The site to be covered on dihydroneopterin aldolase from Verrucomicrobiales poses a problem of mixed chemistry. Its largely helical surface carries aliphatic and aromatic side chains alongside acids and arginines, so a binder has to shield nonpolar surface from water without stranding a charge. Every structure here is computed, and every change in binding is a prediction rather than a measurement.

Target sequence: MKADEIEIRRLEVETHIGVPDEERAVAQRLWVSVWMRPGQGFRGLQDKVENTVDYYGVSLGIVALAVARPRNLIETLATDVAEFLLSTYPLESVDVKVEKKILPNADFVAVKISRCGGRYSAR

Starting minibinder, 89 residues: QEEEKEKEKRKLFLKFKREFEKYQGKDGDEKEIEEILKLMEELDKEDLKLIILIFDFFVDKGEDFDEVAWMLKGAKIEIEKYKKKIRFR

The two are predicted to dock like this:
Amino acid sequence: MKADEIEIRRLEVETHIGVPDEERAVAQRLWVSVWMRPGQGFRGLQDKVENTVDYYGVSLGIVALAVARPRNLIETLATDVAEFLLSTYPLESVDVKVEKKILPNADFVAVKISRCGGRYSAR
Amino acid sequence: QEEEKEKEKRKLFLKFKREFEKYQGKDGDEKEIEEILKLMEELDKEDLKLIILIFDFFVDKGEDFDEVAWMLKGAKIEIEKYKKKIRFR
Repeated sequence: MKADEIEIRRLEVETHIGVPDEERAVAQRLWVSVWMRPGQGFRGLQDKVENTVDYYGVSLGIVALAVARPRNLIETLATDVAEFLLSTYPLESVDVKVEKKILPNADFVAVKISRCGGRYSAR
Repeated sequence: QEEEKEKEKRKLFLKFKREFEKYQGKDGDEKEIEEILKLMEELDKEDLKLIILIFDFFVDKGEDFDEVAWMLKGAKIEIEKYKKKIRFR
């Protein structure tokens, strides 16, 4: 059975990223998607935003993480996003996808990661 | 009410201001830091809470304060964009 989740698709961010210094010096547009699975799903919310994951706050957090520092790898950005969300919200798990337009004959290169919450065991 | 909410926001901002200024570098640009603090002071309580969570996350990861200062400015701009576009907020 698939857990309840909140999805944000292709949130546009600006960031300084890339291994070559020249690439990283110029802001690039990337797209970040997240799938967040709260530990209690959508049970017991009492129609109150403080009892669920505030996706407005999540979107602002992702934008801030993207602009906060230069990075070499999109894997690092994806990891920062996942770790921030798990440390900030009561999530059982999260998936993060980061899309970068870099190859001349492809629409995007993307990385996708999955992370579990505080009881996470390495597998 | 509004005055109690504003008092709580002021207290939260002053606490953040002390922490932010404590972590600025020796060679930090004081004009830029003052500008960022003024921008953060303009946020309402809920948006300021979010900014503080992000700040704490980067401090815990050992990020450079100058990078975090730029992030806070970017977050303010994005909040303003969303408030203009999003009817639910």

Target residues are always identified as such, and all others belong to the binder. At the start, Leu50, Leu53, Ile54, Phe57 and Phe58 of helix 3 cover a patch that includes target Leu60, Leu65, Phe84 and Thr88. Helix 4 contributes Met71, Ile79, Tyr82 and Ile86, while Lys61, Glu63 and Arg89 form salt bridges. This sequence is the first working design, and each new design is built from and compared with the working design of the moment.

## Design 1: positions 63, 67 and 86

Glutamine in place of both Glu63 and Glu67, with valine in place of Ile86, leaves predicted binding about the same. Loop position 63 gives up its salt bridge to target Arg69, which both glutamines only graze, and Val86 loses touch with target Tyr56. Neither original contact appears essential. The starting sequence stays.

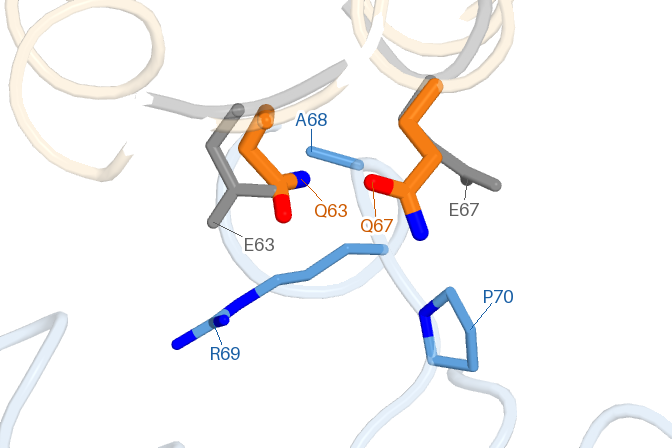
Glutamine in place of Glu63 and Glu67 near target Ala68, Arg69 and Pro70, with old side chains gray, new ones orange and target residues blue. Dashes in these pictures mark polar contacts in a single prediction; the text counts only contacts that most of the models share.

## Design 2: positions 58, 67 and 78

With tyrosine in place of Phe58, aspartate in place of Glu67 and arginine in place of Glu78, predicted affinity hardly moves. The ring at 58 trades target Leu65 for target Arg69, and Asp67 stays off the interface. On helix 4, Arg78 reaches target Val67 and pairs with target Glu14. Further contacts form elsewhere on that helix, yet bring no net benefit, and nothing is kept.

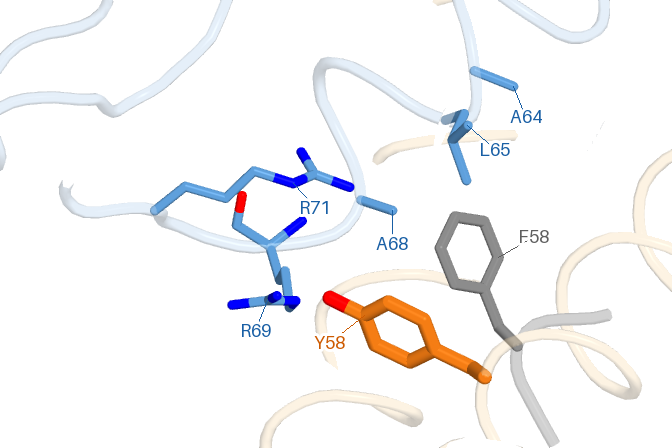
Tyrosine in place of Phe58, with target Leu65, Ala68 and Arg69.

## Design 3: position 63

Tyrosine in place of Glu63 is predicted to strengthen binding greatly. The ring lies against target Arg69, and the binder shifts so that Glu67 takes over the salt bridge. Leu50 gains target Tyr56 and Ile54 gains target Leu60, while Phe57 and Lys61 lose target Asp80. An aromatic face suits arginine's flat, charged group, so offering both a ring and an acid may explain the gain, though the shift could also contribute. This becomes the working design.

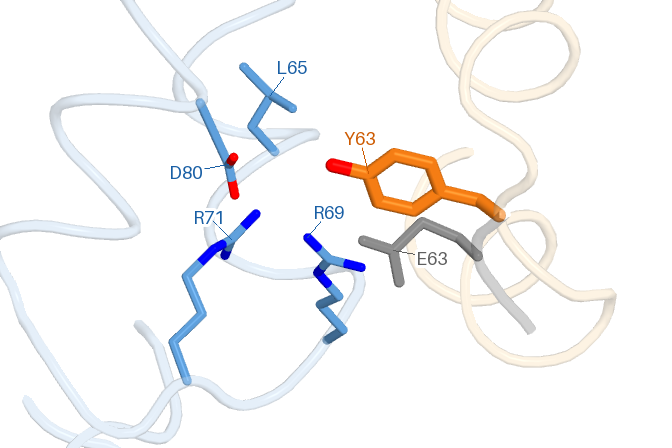
Tyrosine in place of Glu63, with target Leu65, Arg69, Arg71 and Asp80.

## Design 4: position 78

Leucine in place of Glu78 is strongly disfavored by the calculation. Both side chains rest on target Leu60 and Val63, and Trp70's lost contact with target Ala68 hardly explains so large an effect. Perhaps this position prefers a long chain with a charged tip that can face water. Glu78 stays.

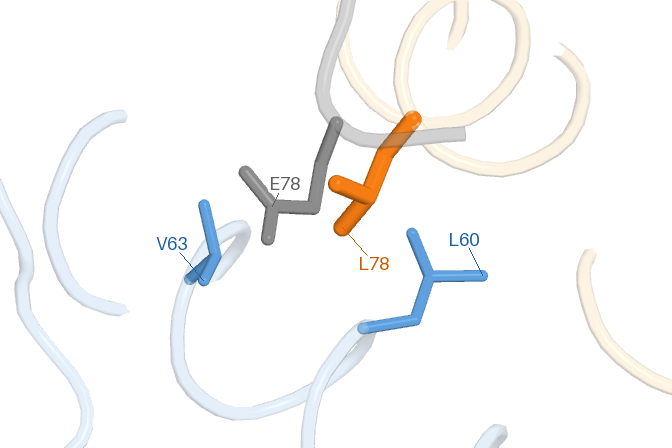
Leucine in place of Glu78, beside target Leu60 and Val63.

## Design 5: positions 51, 78 and 82

With valine in place of Ile51 and aspartate in place of both Glu78 and Tyr82, predicted affinity falls steeply. Val51 loses a marginal contact with target Leu60, and Asp78 only brushes target Leu60 and Val63. Asp82 does hydrogen-bond to target Tyr56, but the smaller side chains together probably cover too little nonpolar surface. The set is dropped.

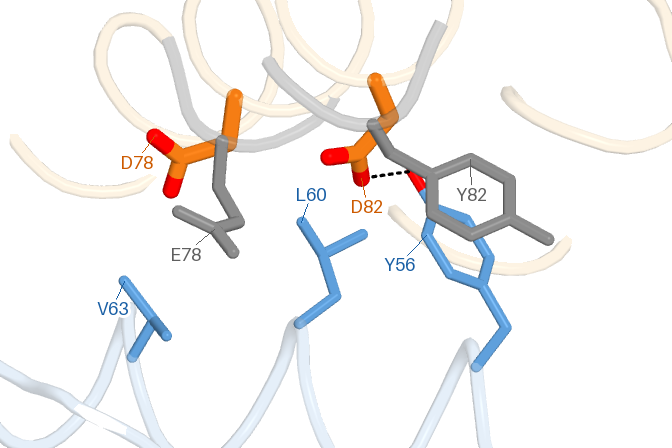
Aspartate in place of Glu78 and Tyr82, with target Tyr56, Leu60 and Val63.

## Design 6: positions 50, 74 and 82

Asparagine in place of Leu50, alanine in place of Gly74 and histidine in place of Tyr82 are predicted to be tolerated, with no clear gain. Position 50 exchanges contact with target Tyr56 and Leu60 for a hydrogen bond to target Asp54. Ala74, on helix 4, meets target Val67, and His82 keeps a ring against target Tyr56. Gains and losses may cancel, and the working design stands.

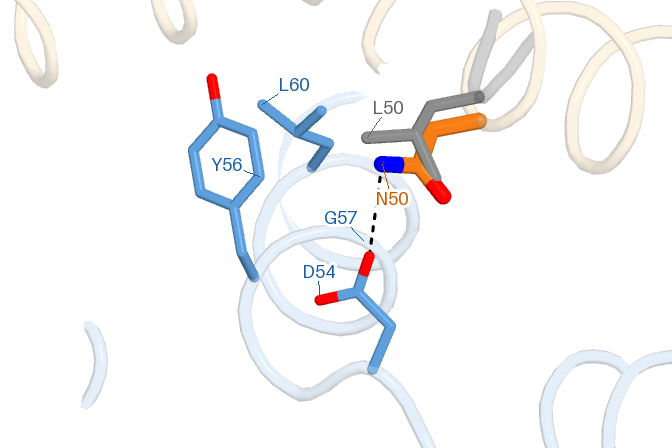
Asparagine in place of Leu50, among target Asp54, Tyr56, Gly57 and Leu60.

## Design 7: positions 53, 70 and 88

Lysine in place of both Leu53 and Trp70, with serine in place of Phe88, makes predicted binding stronger. Lys53 keeps target Thr88 and adds target Tyr89, plausibly through its longer reach. Lys70 touches target Ala68 as the tryptophan did, and loop position 88 lies off the interface before and after. No single mutation can be credited, and all three are carried forward.

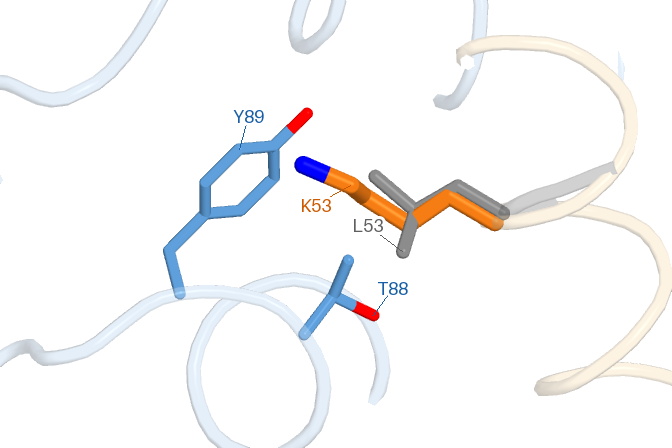
Lysine in place of Leu53, beside target Thr88 and Tyr89.

## Design 8: positions 50 and 57

Alanine in place of Leu50 and arginine in place of Phe57 are predicted to weaken binding. Ala50 loses target Tyr56 and Gly57 and scarcely reaches target Leu60, with no hydrogen bond in compensation. Arg57 keeps target Phe84 and Ser87 but leaves target Glu83, despite their opposite charges. Either loss of nonpolar bulk could be responsible, and neither mutation is kept.

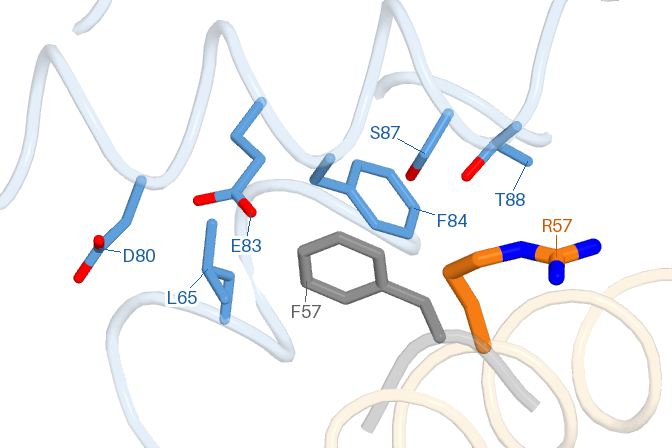
Arginine in place of Phe57, with target Glu83, Phe84 and Ser87.

## Design 9: positions 46 and 50

With histidine in place of Glu46 and asparagine in place of Leu50, predicted affinity rises. Glu46, on helix 3, had no lasting partner, whereas His46 leans on target Tyr56 and joins Asn50 in hydrogen-bonding to target Asp54. Replacing a nearby acid with a donor should suit that carboxylate. Asn50 brought no gain among the mutations of design 6, which points to His46 or the pairing without isolating either. Both enter the working design.

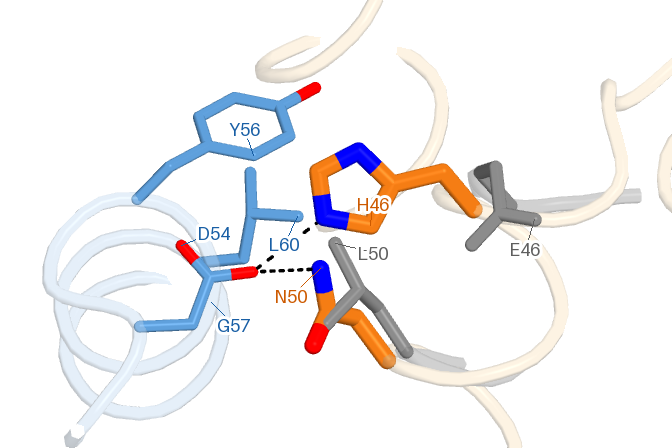
Asparagine in place of Leu50 and histidine in place of Glu46, near target Asp54, Tyr56 and Gly57.

## Design 10: positions 63, 70 and 71

Arginine in place of Tyr63, glutamine in place of Lys70 and glutamate in place of Met71 are predicted to be very damaging. Arg63 brings a positive charge close to target Arg69, Gln70 only skims target Ala68, and Glu71 sets an acid against target Ala64. Repulsion and a poorly solvated charge are both plausible causes. All three are discarded.

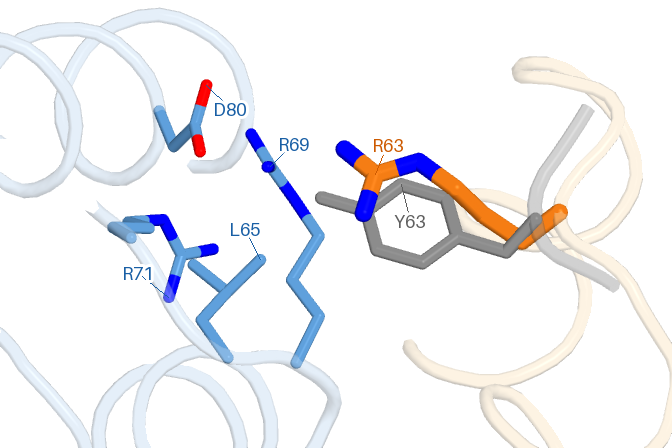
Arginine in place of Tyr63, with target Leu65, Arg69, Arg71 and Asp80.

## Design 11: position 79

Leucine in place of Ile79 gives weaker predicted binding. It still meets target Leu60 and even adds target Tyr56, so the contacts do not explain the result. Isoleucine's branching may simply fit better, and Ile79 remains.

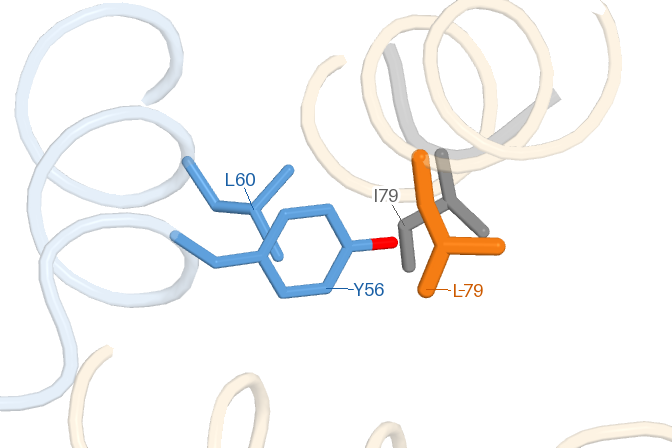
Leucine in place of Ile79, beside target Tyr56 and Leu60.

## Design 12: positions 67 and 71

Glutamine in place of Glu67 and asparagine in place of Met71 are heavily disfavored by the calculation. The salt bridge to target Arg69 gives way to a hydrogen bond with the backbone of target Ala68, and polar Asn71 sits against target Ala64 and Ala68. Asp47 also loses its hydrogen bond to target Tyr56. Gln67 was tolerated in design 1, possibly because Glu67 then had no bridge to lose. The pair is set aside.

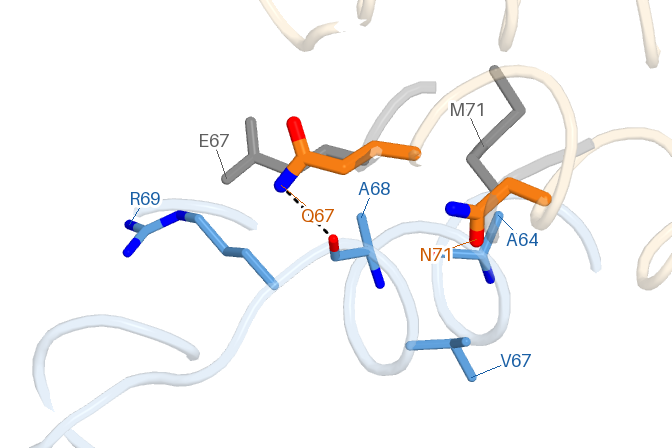
Asparagine in place of Met71 and glutamine in place of Glu67, with target Ala64, Ala68 and Arg69.

## Design 13: position 47

With phenylalanine in place of Asp47, predicted binding is far weaker. The helix 3 aspartate hydrogen-bonds to target Tyr56, while the ring cannot and finds no other stable contact. This lone mutation suggests that the bond matters considerably. Asp47 is retained.

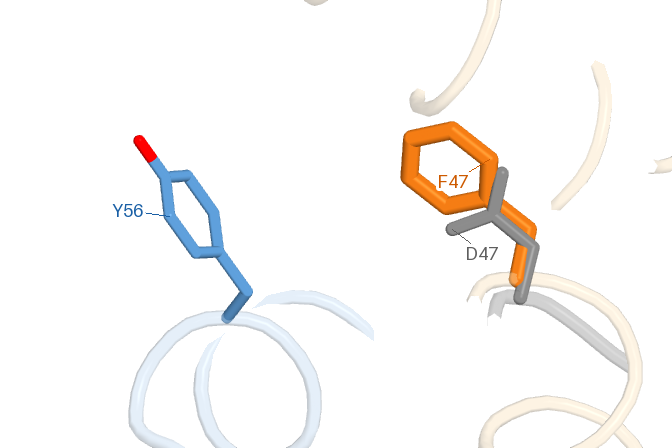
Phenylalanine in place of Asp47, with target Tyr56.

## Design 14: positions 50, 67 and 75

Aspartate in place of both Asn50 and Glu67, with valine in place of Ala75, is predicted to weaken binding severely. Asp50 confronts target Asp54 with a like charge where there was a hydrogen bond, a likely cause, and the bond from Asp47 to target Tyr56 disappears too. Asp67 preserves the bridge to target Arg69, and Val75 meets target Leu60. The working design is unchanged.

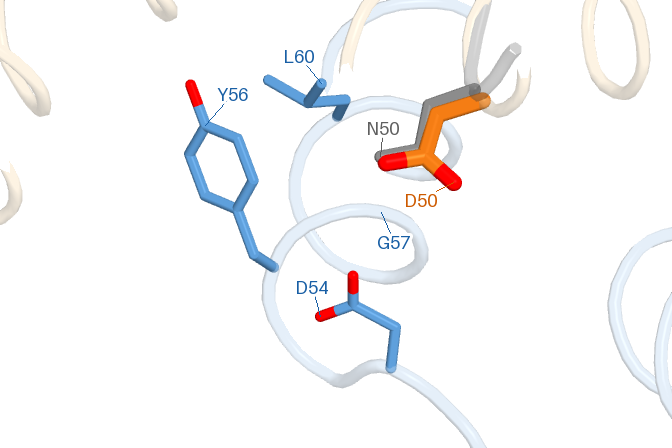
Aspartate in place of Asn50, among target Asp54, Tyr56, Gly57 and Leu60.

## Design 15: position 68

Isoleucine in place of Val68 is predicted to be neutral. Neither side chain engages the target from this helix 4 position, so the extra carbon presumably has nothing to add. Val68 stays.

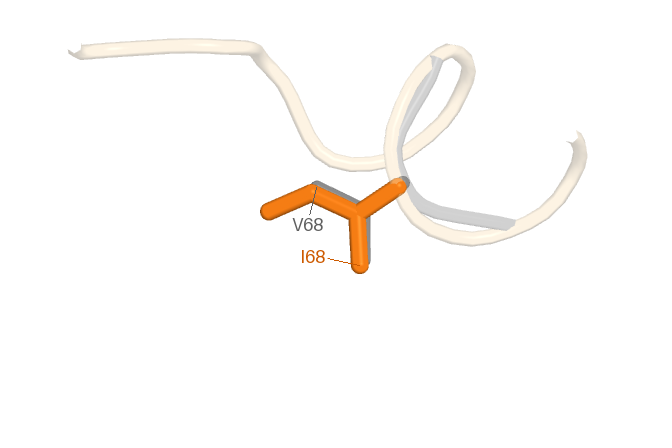
Isoleucine in place of Val68, with no target residue near enough to draw.

## Design 16: position 82

With histidine in place of Tyr82, predicted affinity holds level. Either ring lies against target Tyr56, as in design 6, which suggests that a ring matters more here than its exact identity. Tyr82 is kept.

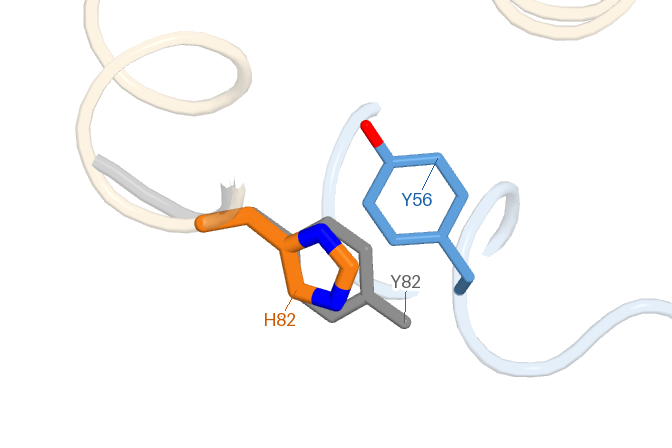
Histidine in place of Tyr82, beside target Tyr56.

## Design 17: position 75

Valine in place of Ala75 is favored by the calculation. From helix 4, alanine hardly reaches target Leu60 and Ala64, whereas valine settles against both, probably filling a small nonpolar gap. Phe58 gains target Ala64, and Tyr63 and Glu67 gain target Ala68 as Lys70 leaves it. The result implies that the accompanying aspartate mutations masked a useful change in design 14. Val75 is adopted.

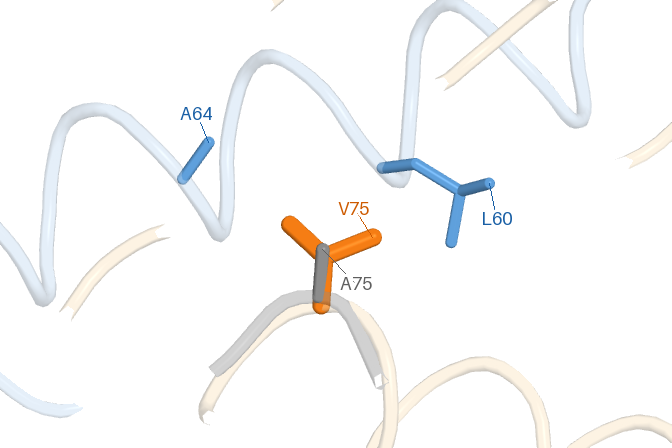
Valine in place of Ala75, beside target Leu60 and Ala64.

## What the target asks of a binder

Design 17 is the best overall, with a confidently modelled interface and far stronger predicted binding than the start. It carries the new residues His46, Asn50, Lys53, Tyr63, Lys70, Val75 and Ser88.

Final sequence: QEEEKEKEKRKLFLKFKREFEKYQGKDGDEKEIEEILKLMEELDKHDLKNIIKIFDFFVDKGYDFDEVAKMLKGVKIEIEKYKKKIRSR

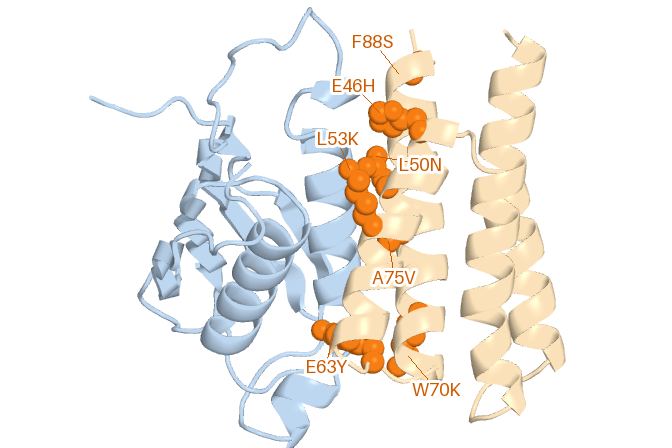
The final complex, with the target pale blue, the binder pale orange and side chains that differ from the start as orange spheres.

In the center, the predictions favor closely fitted nonpolar side chains. Ile54, Phe57, Phe58, Met71, Val75 and Ile79 cover target Leu60, Ala64, Leu65 and Phe84. Shape counts, since valine is preferred to alanine at 75 and isoleucine to leucine at 79.

Around that center, they favor matched partners. Target Asp54 takes hydrogen bonds from His46 and Asn50, and target Tyr56 is served by an acceptor at 47 and a tyrosine or histidine ring at 82. Target Arg69 is best met by tyrosine at 63 with an acid at 67. Lys61 pairs with target Glu83, and Lys53 lies along target Thr88.

The calculations argue against making Asp47 or Glu78 hydrophobic. Less directly, because these mutations came in combinations, they also disfavor like charges beside target Asp54 or Arg69, polar replacements for Phe57 or Met71, and short acids at 78 and 82.